A phenylalanine juts from a helix of the bacterial peptide methionine sulfoxide reductase MsrA, offering a flat, oily ring in a site that also holds cysteines, tyrosines and charged side chains. This enzyme, which repairs oxidized methionine, was the target for a series of variants of a 74-residue minibinder. Nothing was tested at the bench: the structures and all effects on binding are a model's predictions.

The target sequence: MPISPLSARCCSLLLIAGFASPAMADNTDTASAVFAAGCFWCVEEAYDKVEGVVSTISGFSGGDVADPSYDQVVAGGTGHAEAVKVEYDPSRVDYDTLLYVFWRNVDPFAENRQFCDEGPSYRSALFPMDAEQRRLAEASREAVAERFDRQVATEISDFEAFYPAETYHQNFYDKNPLRYRFYKSACGRSDRLEEIWGDEAEASARS

The starting binder: QKLPPAEFEKKTRKFFRKMLRRLEAGDDEKVVMGEIKKLLDSLDDDELLIVASVIFEVFNGKYQKKIAHFLFHN

The predicted pose of the binder on its target:
């Protein structure tokens, strides 16, 4: 193409070749991980505090029913757990740190429940999305079992699908702070975590 | 029109002590929790603070956990 006025347009055309790609929206190079640690209102808050986490979405994973409603999952029979999908910047935080946070937000010995929330949908679970996440998840569970000299109840199952929960559930702790604090306090989540993890309870970073 | 806070607190305490007595008498938990939920769903923020305080005063930890689970996840 002829290049008149031309130095600027030539530079613009070169920049278009270099900058015309829509890579800016995808430049954040994020990774995903899925965690079930009981009530996803609390798990969403826990991960939103972690430096390097880009976003969180509350939803469901581990079951057979596509696009379930919250009511379907809580009623039972879907096989789903309440879960949070965590998008993170792997240059700022790694999956091992997300596992560290996971365990400090879990009662590792509770079966088919977490804290005041009873039922299979409130079970703790890790849903590794690839072989490296699986290896790290399994190593982390073994480390917890060794630390407490107990068998750990937390499930590890390969990730298949994640279904977002209704908008009402997203960022609940921020949208409904008084109801959230009442729920979390009455549920006894923090007190139980302190019993298990001491000063590490609800940590947002490795010490 | 809202009741004055002290009057609301007194009425709230009476209500929750009645609910506790019904649970201890073996009344159907879903029915009792349904009545508690109806109250909780009607509250503004100031009323919620009073009700939460009363719930922590009246119920032991076991019932507090049941209230939390049933009323926020059912």
């Amino acid at each position: 193409m002829p290049i008149s006025p031309l130095s600027a347009r030539c530079c613009s055309l070169l920049l278009i070749a270099g900058f015309a790609s829509p890579a800016m929206a995808d430049n954040t190079d994020t990774a995903s991980a899925v965690f079930a640690a009981g009530c996803f209102w609390c798990v969403e808050e826990a991960y939103d505090k972690v430096e390097g986490v880009v976003s969180t979405i509350s939803g469901f994973s581990g079951g057979d029913v596509a696009d379930p409603s919250y009511d379907q999952v809580v009623a039972g029979g879907t096989g789903h757990a309440e879960a949070v999908k965590v998008e993170y910047d792997p240059s700022r935080v790694d999956y091992d740190t997300l596992l560290y946070v996971f365990w400090r937000n879990v009662d590792p010995f509770a079966e088919n429940r977490q804290f005041c929330d009873e039922g299979p949908s409130y079970r703790s679970a890790l849903f590794p999305m690839d072989a490296e996440q699986r290896r790290l998840a399994e190593a982390s569970r073994e480390a917890v079992a060794e630390r407490f000299d107990r068998q750990v109840a937390t499930e590890i199952s390969d990730f298949e699908a994640f279904y977002p929960a209704e908008t009402y559930h997203q960022n609940f702790y921020d949208k409904n702070p008084l109801r959230y604090r009442f729920y979390k306090s009455a549920c006894g989540r923090s007190d139980r975590l302190e019993e298990i993890w001491g000063d590490e309870a609800e940590a947002s970073a490795r010490s | 029109q809202k009741l004055p806070p002290a009057e609301f607190e007194k009425k709230t305490r009476k209500f929750f002590r009645k609910m506790l007595r019904r649970l201890e008498a073996g009344d159907d938990e879903k029915v009792v929790m349904g009545e508690i939920k109806k109250l909780l769903d009607s509250l503004d923020d100031d009323e919620l603070l009073i009700v939460a305080s009363v719930i922590f005063e009246v119920f032991n930890g076991k019932y507090q956990k049941k209230i939390a689970h049933f009323l926020f996840h059912n």

That phenylalanine is the target's F182. At the start, the binder's third helix lay against it and the nearby L178 and R179, while the fourth helix reached target residues including W41, C116, D117, Y122 and Y183.

## Round 1: position 61

Swapping G to K at position 61, in the fourth helix, gave what was expected to be a stronger binder, and it became the current lead. The glycine had no steady contact, whereas the lysine just grazed the target's D191. Attraction between opposite charges may have helped, as may lysine's greater preference for helices.

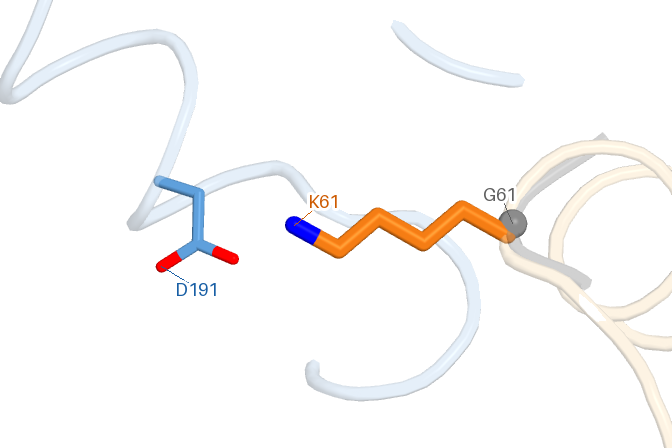
G to K at position 61 beside target D191, with the old side chain in gray, the new one in orange and target residues in blue. Only one of the repeated predictions is pictured each time, with dashes for its possible hydrogen bonds; a bond that most other predictions lack is treated as absent in the text.

## Round 2: position 68

With A to K at position 68, the design was expected to be a far weaker binder. The alanine, in the fourth helix, had nestled against the target's Y183, A186 and C187. The variant could not be placed reliably on the target, plausibly because a long, charged side chain did not fit there.

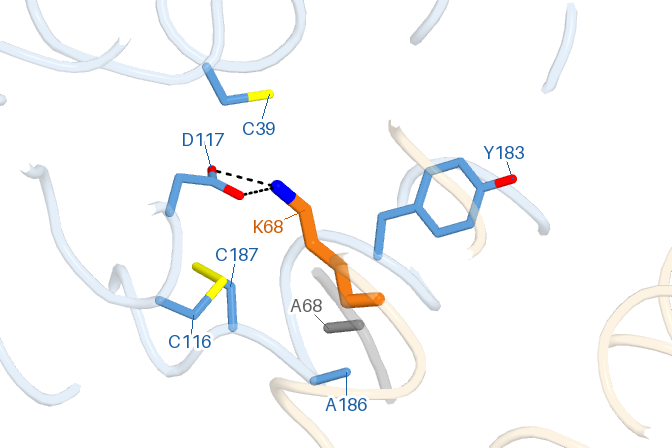
A to K at position 68, with target residues including Y183, A186 and C187.

## Round 3: position 45

A much weaker binder was also expected from D to M at position 45. The aspartate, early in the third helix, had touched the target's L178, and without it the binding arrangement became uncertain. That contact hardly explains so large an effect, though aspartate often stabilizes the start of a helix.

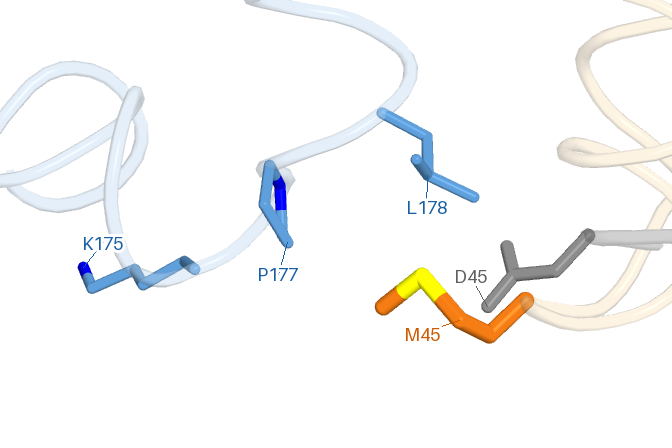
D to M at position 45, near target K175, P177 and L178.

## Round 4: position 73

The swap of H to W at position 73 was expected to make a far weaker binder. From the fourth helix, the histidine had rested against the target's C39 and W41 and hydrogen-bonded to Y70, Y122 and Y183. No trustworthy complex emerged with tryptophan, which was probably too bulky for this network.

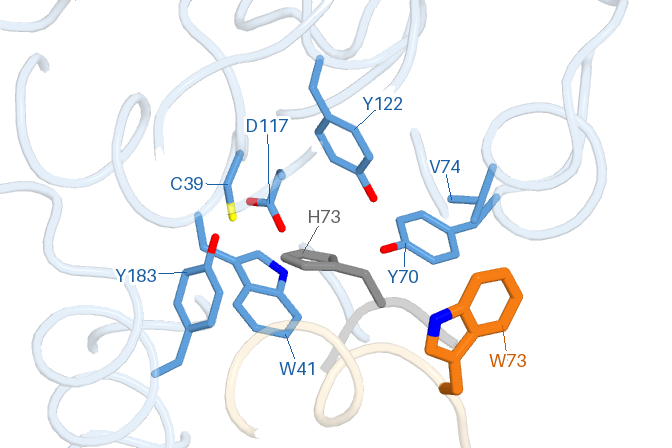
H to W at position 73, with the variant laid onto the earlier design's pose among target residues including W41, Y70, Y122 and Y183.

## Round 5: position 69

Changing H to N at position 69, also in the fourth helix, was expected to yield a weaker binder. Asparagine kept the histidine's hydrogen bond to the target's D117 and added one to the backbone of C116, but no longer reached Y122. The binder's F72 also lost touch with target R179. The histidine ring may have been worth more than extra hydrogen bonding.

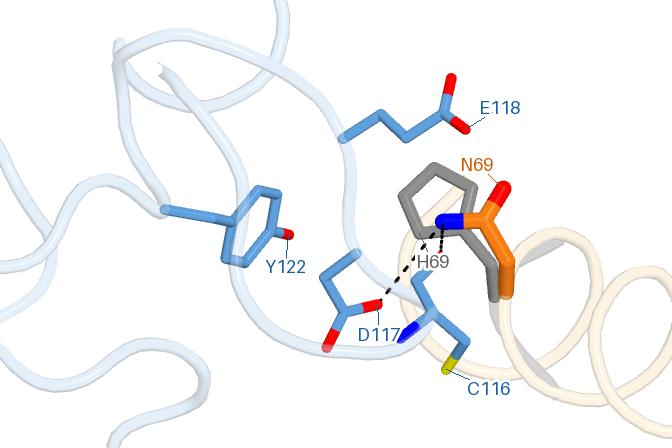
H to N at position 69, with target C116, D117, E118 and Y122.

## Round 6: position 52

The variant with A to V at position 52 was expected to be a weaker binder. Both residues met the target's F182 from the third helix, but with valine, binder L40 lost that ring and binder H73 lost target W41. The branched side chain may have nudged the surfaces apart.

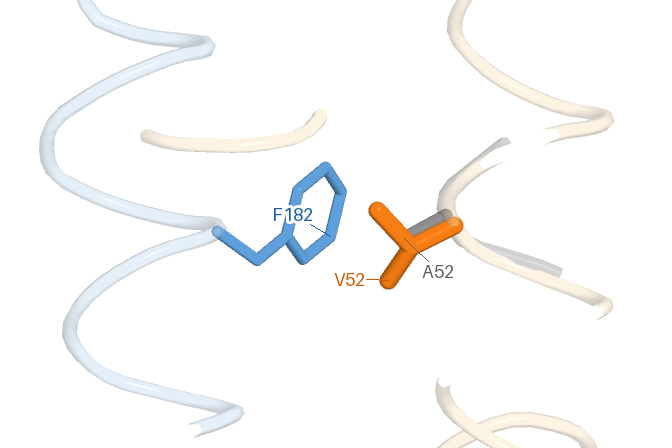
A to V at position 52, beside target F182.

## Round 7: position 40

A stronger binder was expected from L to M at position 40, and this second-helix swap joined K61 in the current lead. Like leucine, methionine touched the target's F182 and made a backbone hydrogen bond to R179, while binder H73 lost contact with target W41. These contacts do not explain the gain.

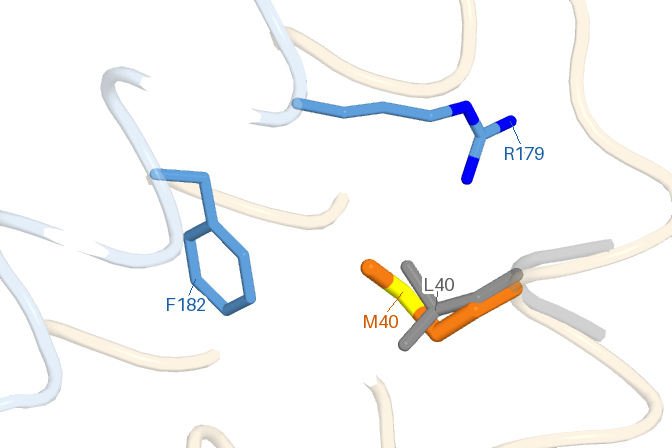
L to M at position 40, with target R179 and F182.

## Round 8: position 68

Swapping A to W at position 68 was expected to produce a far weaker binder. The alanine's fit against the target's Y183, A186 and C187 gave way to an unreliable complex. Since a charged chain and an aromatic ring both fared badly, lack of room seemed the likeliest cause.

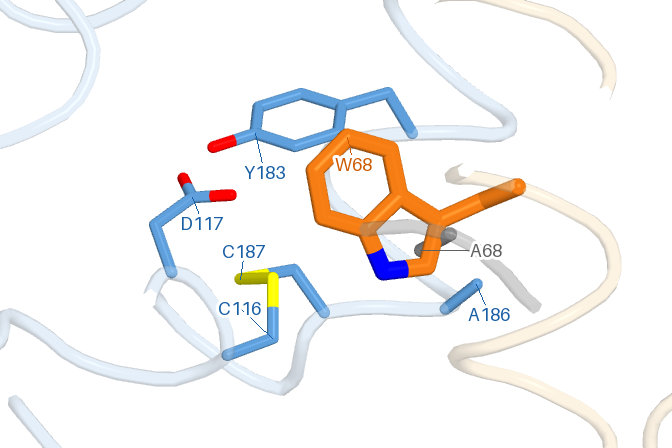
A to W at position 68, with target residues including Y183, A186 and C187.

## Round 9: position 49

With L to I at position 49, the design was expected to be about as strong a binder as the current lead, which kept its leucine. Either residue leaned on the target's L178 from the third helix, suggesting that this contact tolerated a change in branching.

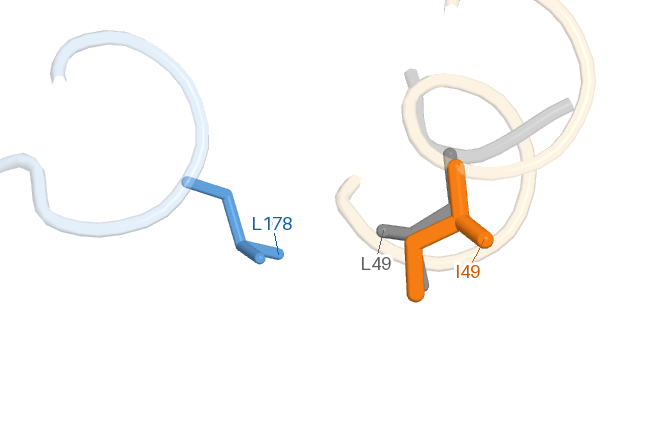
L to I at position 49, beside target L178.

## Round 10: position 65

The swap of K to V at position 65 was expected to give a much weaker binder. The fourth-helix lysine had lain against the target's C116 and C187, its backbone hydrogen-bonded to that of A186. The variant found no convincing placement, perhaps because valine is too short for those contacts and less comfortable in a helix.

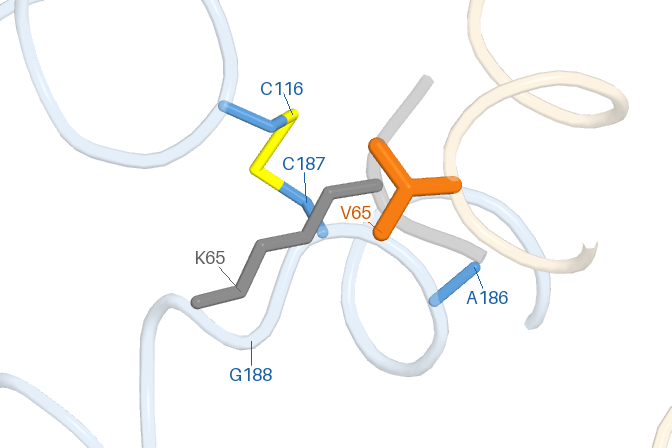
K to V at position 65, with target C116, A186, C187 and G188.

## Round 11: position 55

A far weaker binder was expected from I to Q at position 55, in the third helix. Glutamine still touched the target's F182, as isoleucine had, although binder A68 lost target Y183. A polar amide was probably a poor partner for the oily ring.

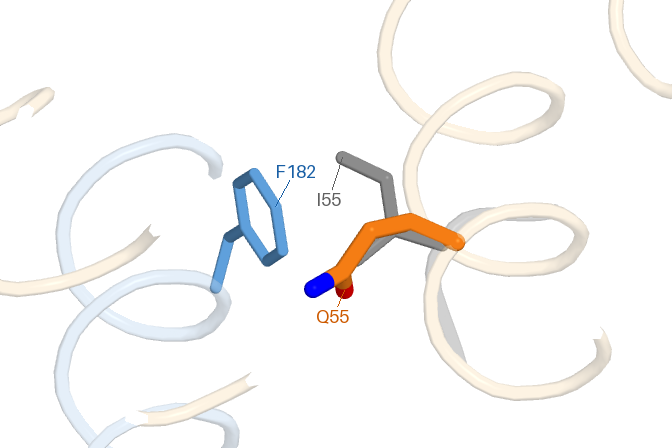
I to Q at position 55, beside target F182.

## Round 12: position 56

Next door, F to K at position 56 was expected to make a weaker binder. The phenylalanine had spread across the target's F182, S185 and A186, whereas lysine offered only a hydrogen bond to S185. That apparently did not repay the lost nonpolar contact.

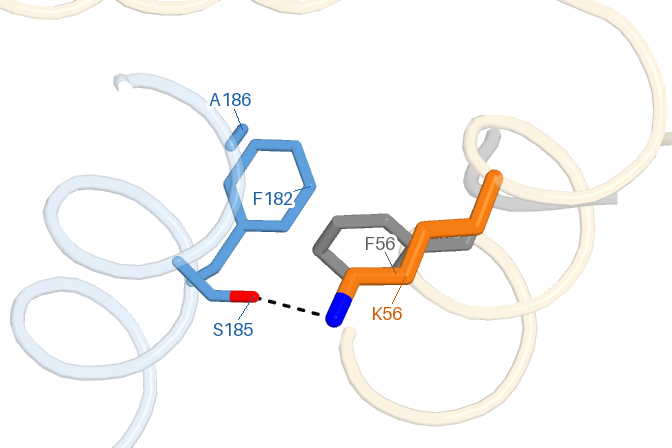
F to K at position 56, with target F182, S185 and A186.

## Round 13: position 43

The design carrying L to D at position 43 was expected to be a weaker binder. In the loop before the third helix, the leucine's backbone had hydrogen-bonded to the target's R179. Aspartate made no lasting contact despite a charge complementary to arginine, so the swap may have reshaped the loop.

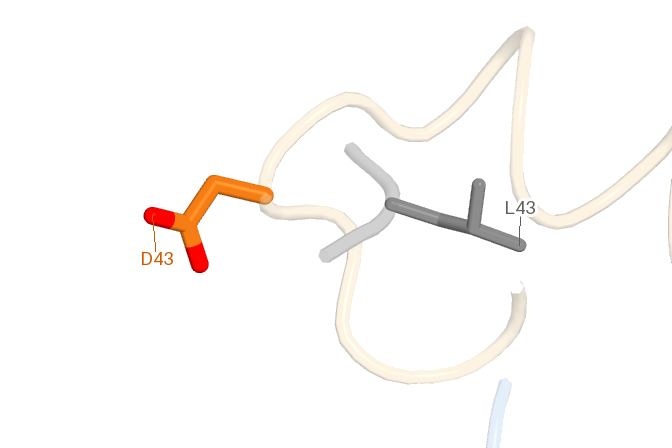
L to D at position 43, with the old binder laid onto the new pose.

## Round 14: position 55

Changing I to F at position 55 was expected to yield a stronger binder, and the swap entered the current lead. Phenylalanine kept the contact with the target's F182 and extended to A186. Binder A68 lost target Y183 and C187, and binder H73 lost target C39, but the broader nonpolar face seemingly outweighed this. Together with the glutamine result, it pointed to a hydrophobic preference here.

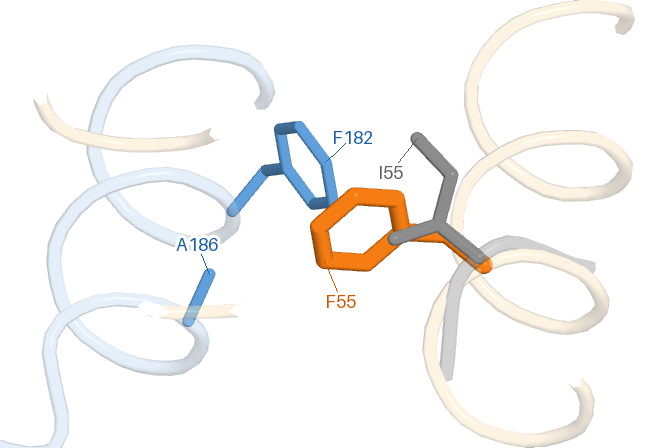
I to F at position 55, with target F182 and A186.

## Round 15: position 73

With H to E at position 73, a weaker binder was expected. In the current lead, the histidine hydrogen-bonded to the target's Y70, D117 and Y122. Glutamate touched V74 but kept only the bond to Y122, and binder F72 lost target R179 and F182. Contacts gained elsewhere evidently did not compensate, and a negative charge near target D117 may have been unwelcome.

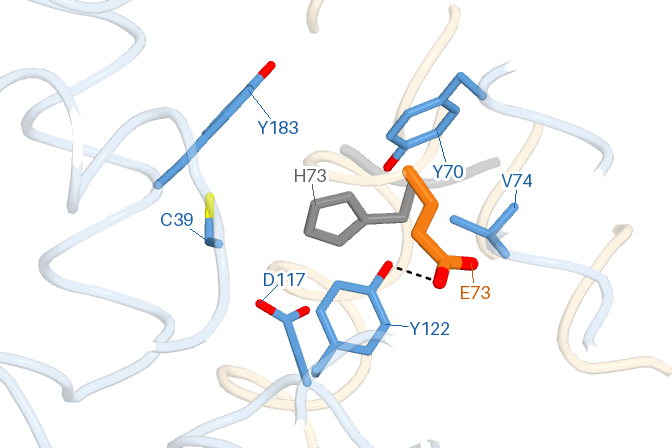
H to E at position 73, with target residues including Y70, V74, D117 and Y122.

## Round 16: position 51

The swap of V to F at position 51 was expected to give a stronger binder, and it was kept. Valine had made no consistent contact from the third helix, but phenylalanine reached the target's F182, and binder H73 regained target Y183. The larger side chain probably helped enclose the target's ring.

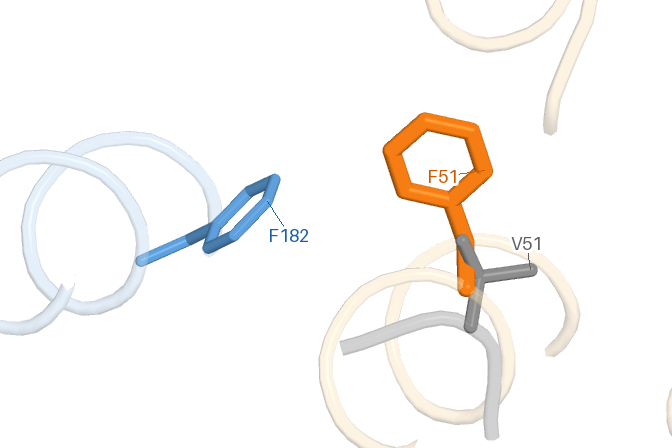
V to F at position 51, beside target F182.

## The resulting design

The best design combined M40, F51, F55 and K61. It was expected to be a far stronger binder than the start, and its interface was modelled with confidence.

Its sequence: QKLPPAEFEKKTRKFFRKMLRRLEAGDDEKVVMGEIKKLMDSLDDDELLIFASVFFEVFNKKYQKKIAHFLFHN

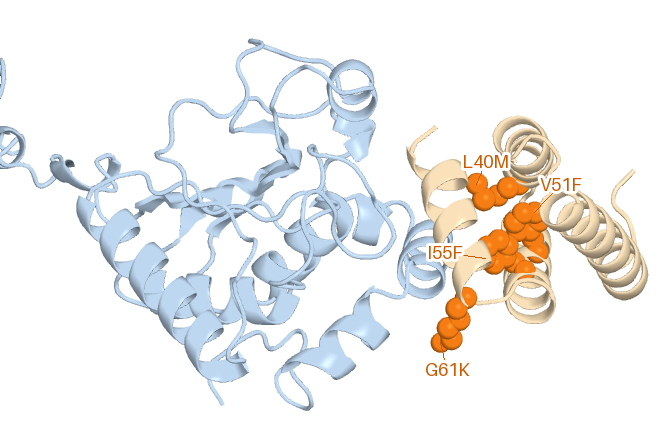
The whole final complex, with the target in pale blue, the binder in pale orange and side chains that differ from the start as orange spheres.

## What this target wants

The predictions favored a hydrophobic collar around the target's F182: methionine at binder position 40, phenylalanines at 51, 55 and 56, and a small alanine at 52. Nearby, binder D45, L48 and L49 met target L178, with isoleucine serving about equally well at 49.

Along the fourth helix, they favored more varied chemistry. Lysine at 61 ended up in a salt bridge with target D191, lysine at 65 lay along target C116 and C187, and alanine suited the apparently tight space at 68. Histidines at 69 and 73 brought both rings and hydrogen bonds to the region around target D117 and Y122. Binder F72, never swapped, spanned target W41, R179, F182 and Y183.

The predictions argued against bulk at 52 and 68, polar replacements at 55 and 56, and exchanging either histidine. They also disfavored the swaps tried at binder L43, D45 and K65, even where the original contact looked modest.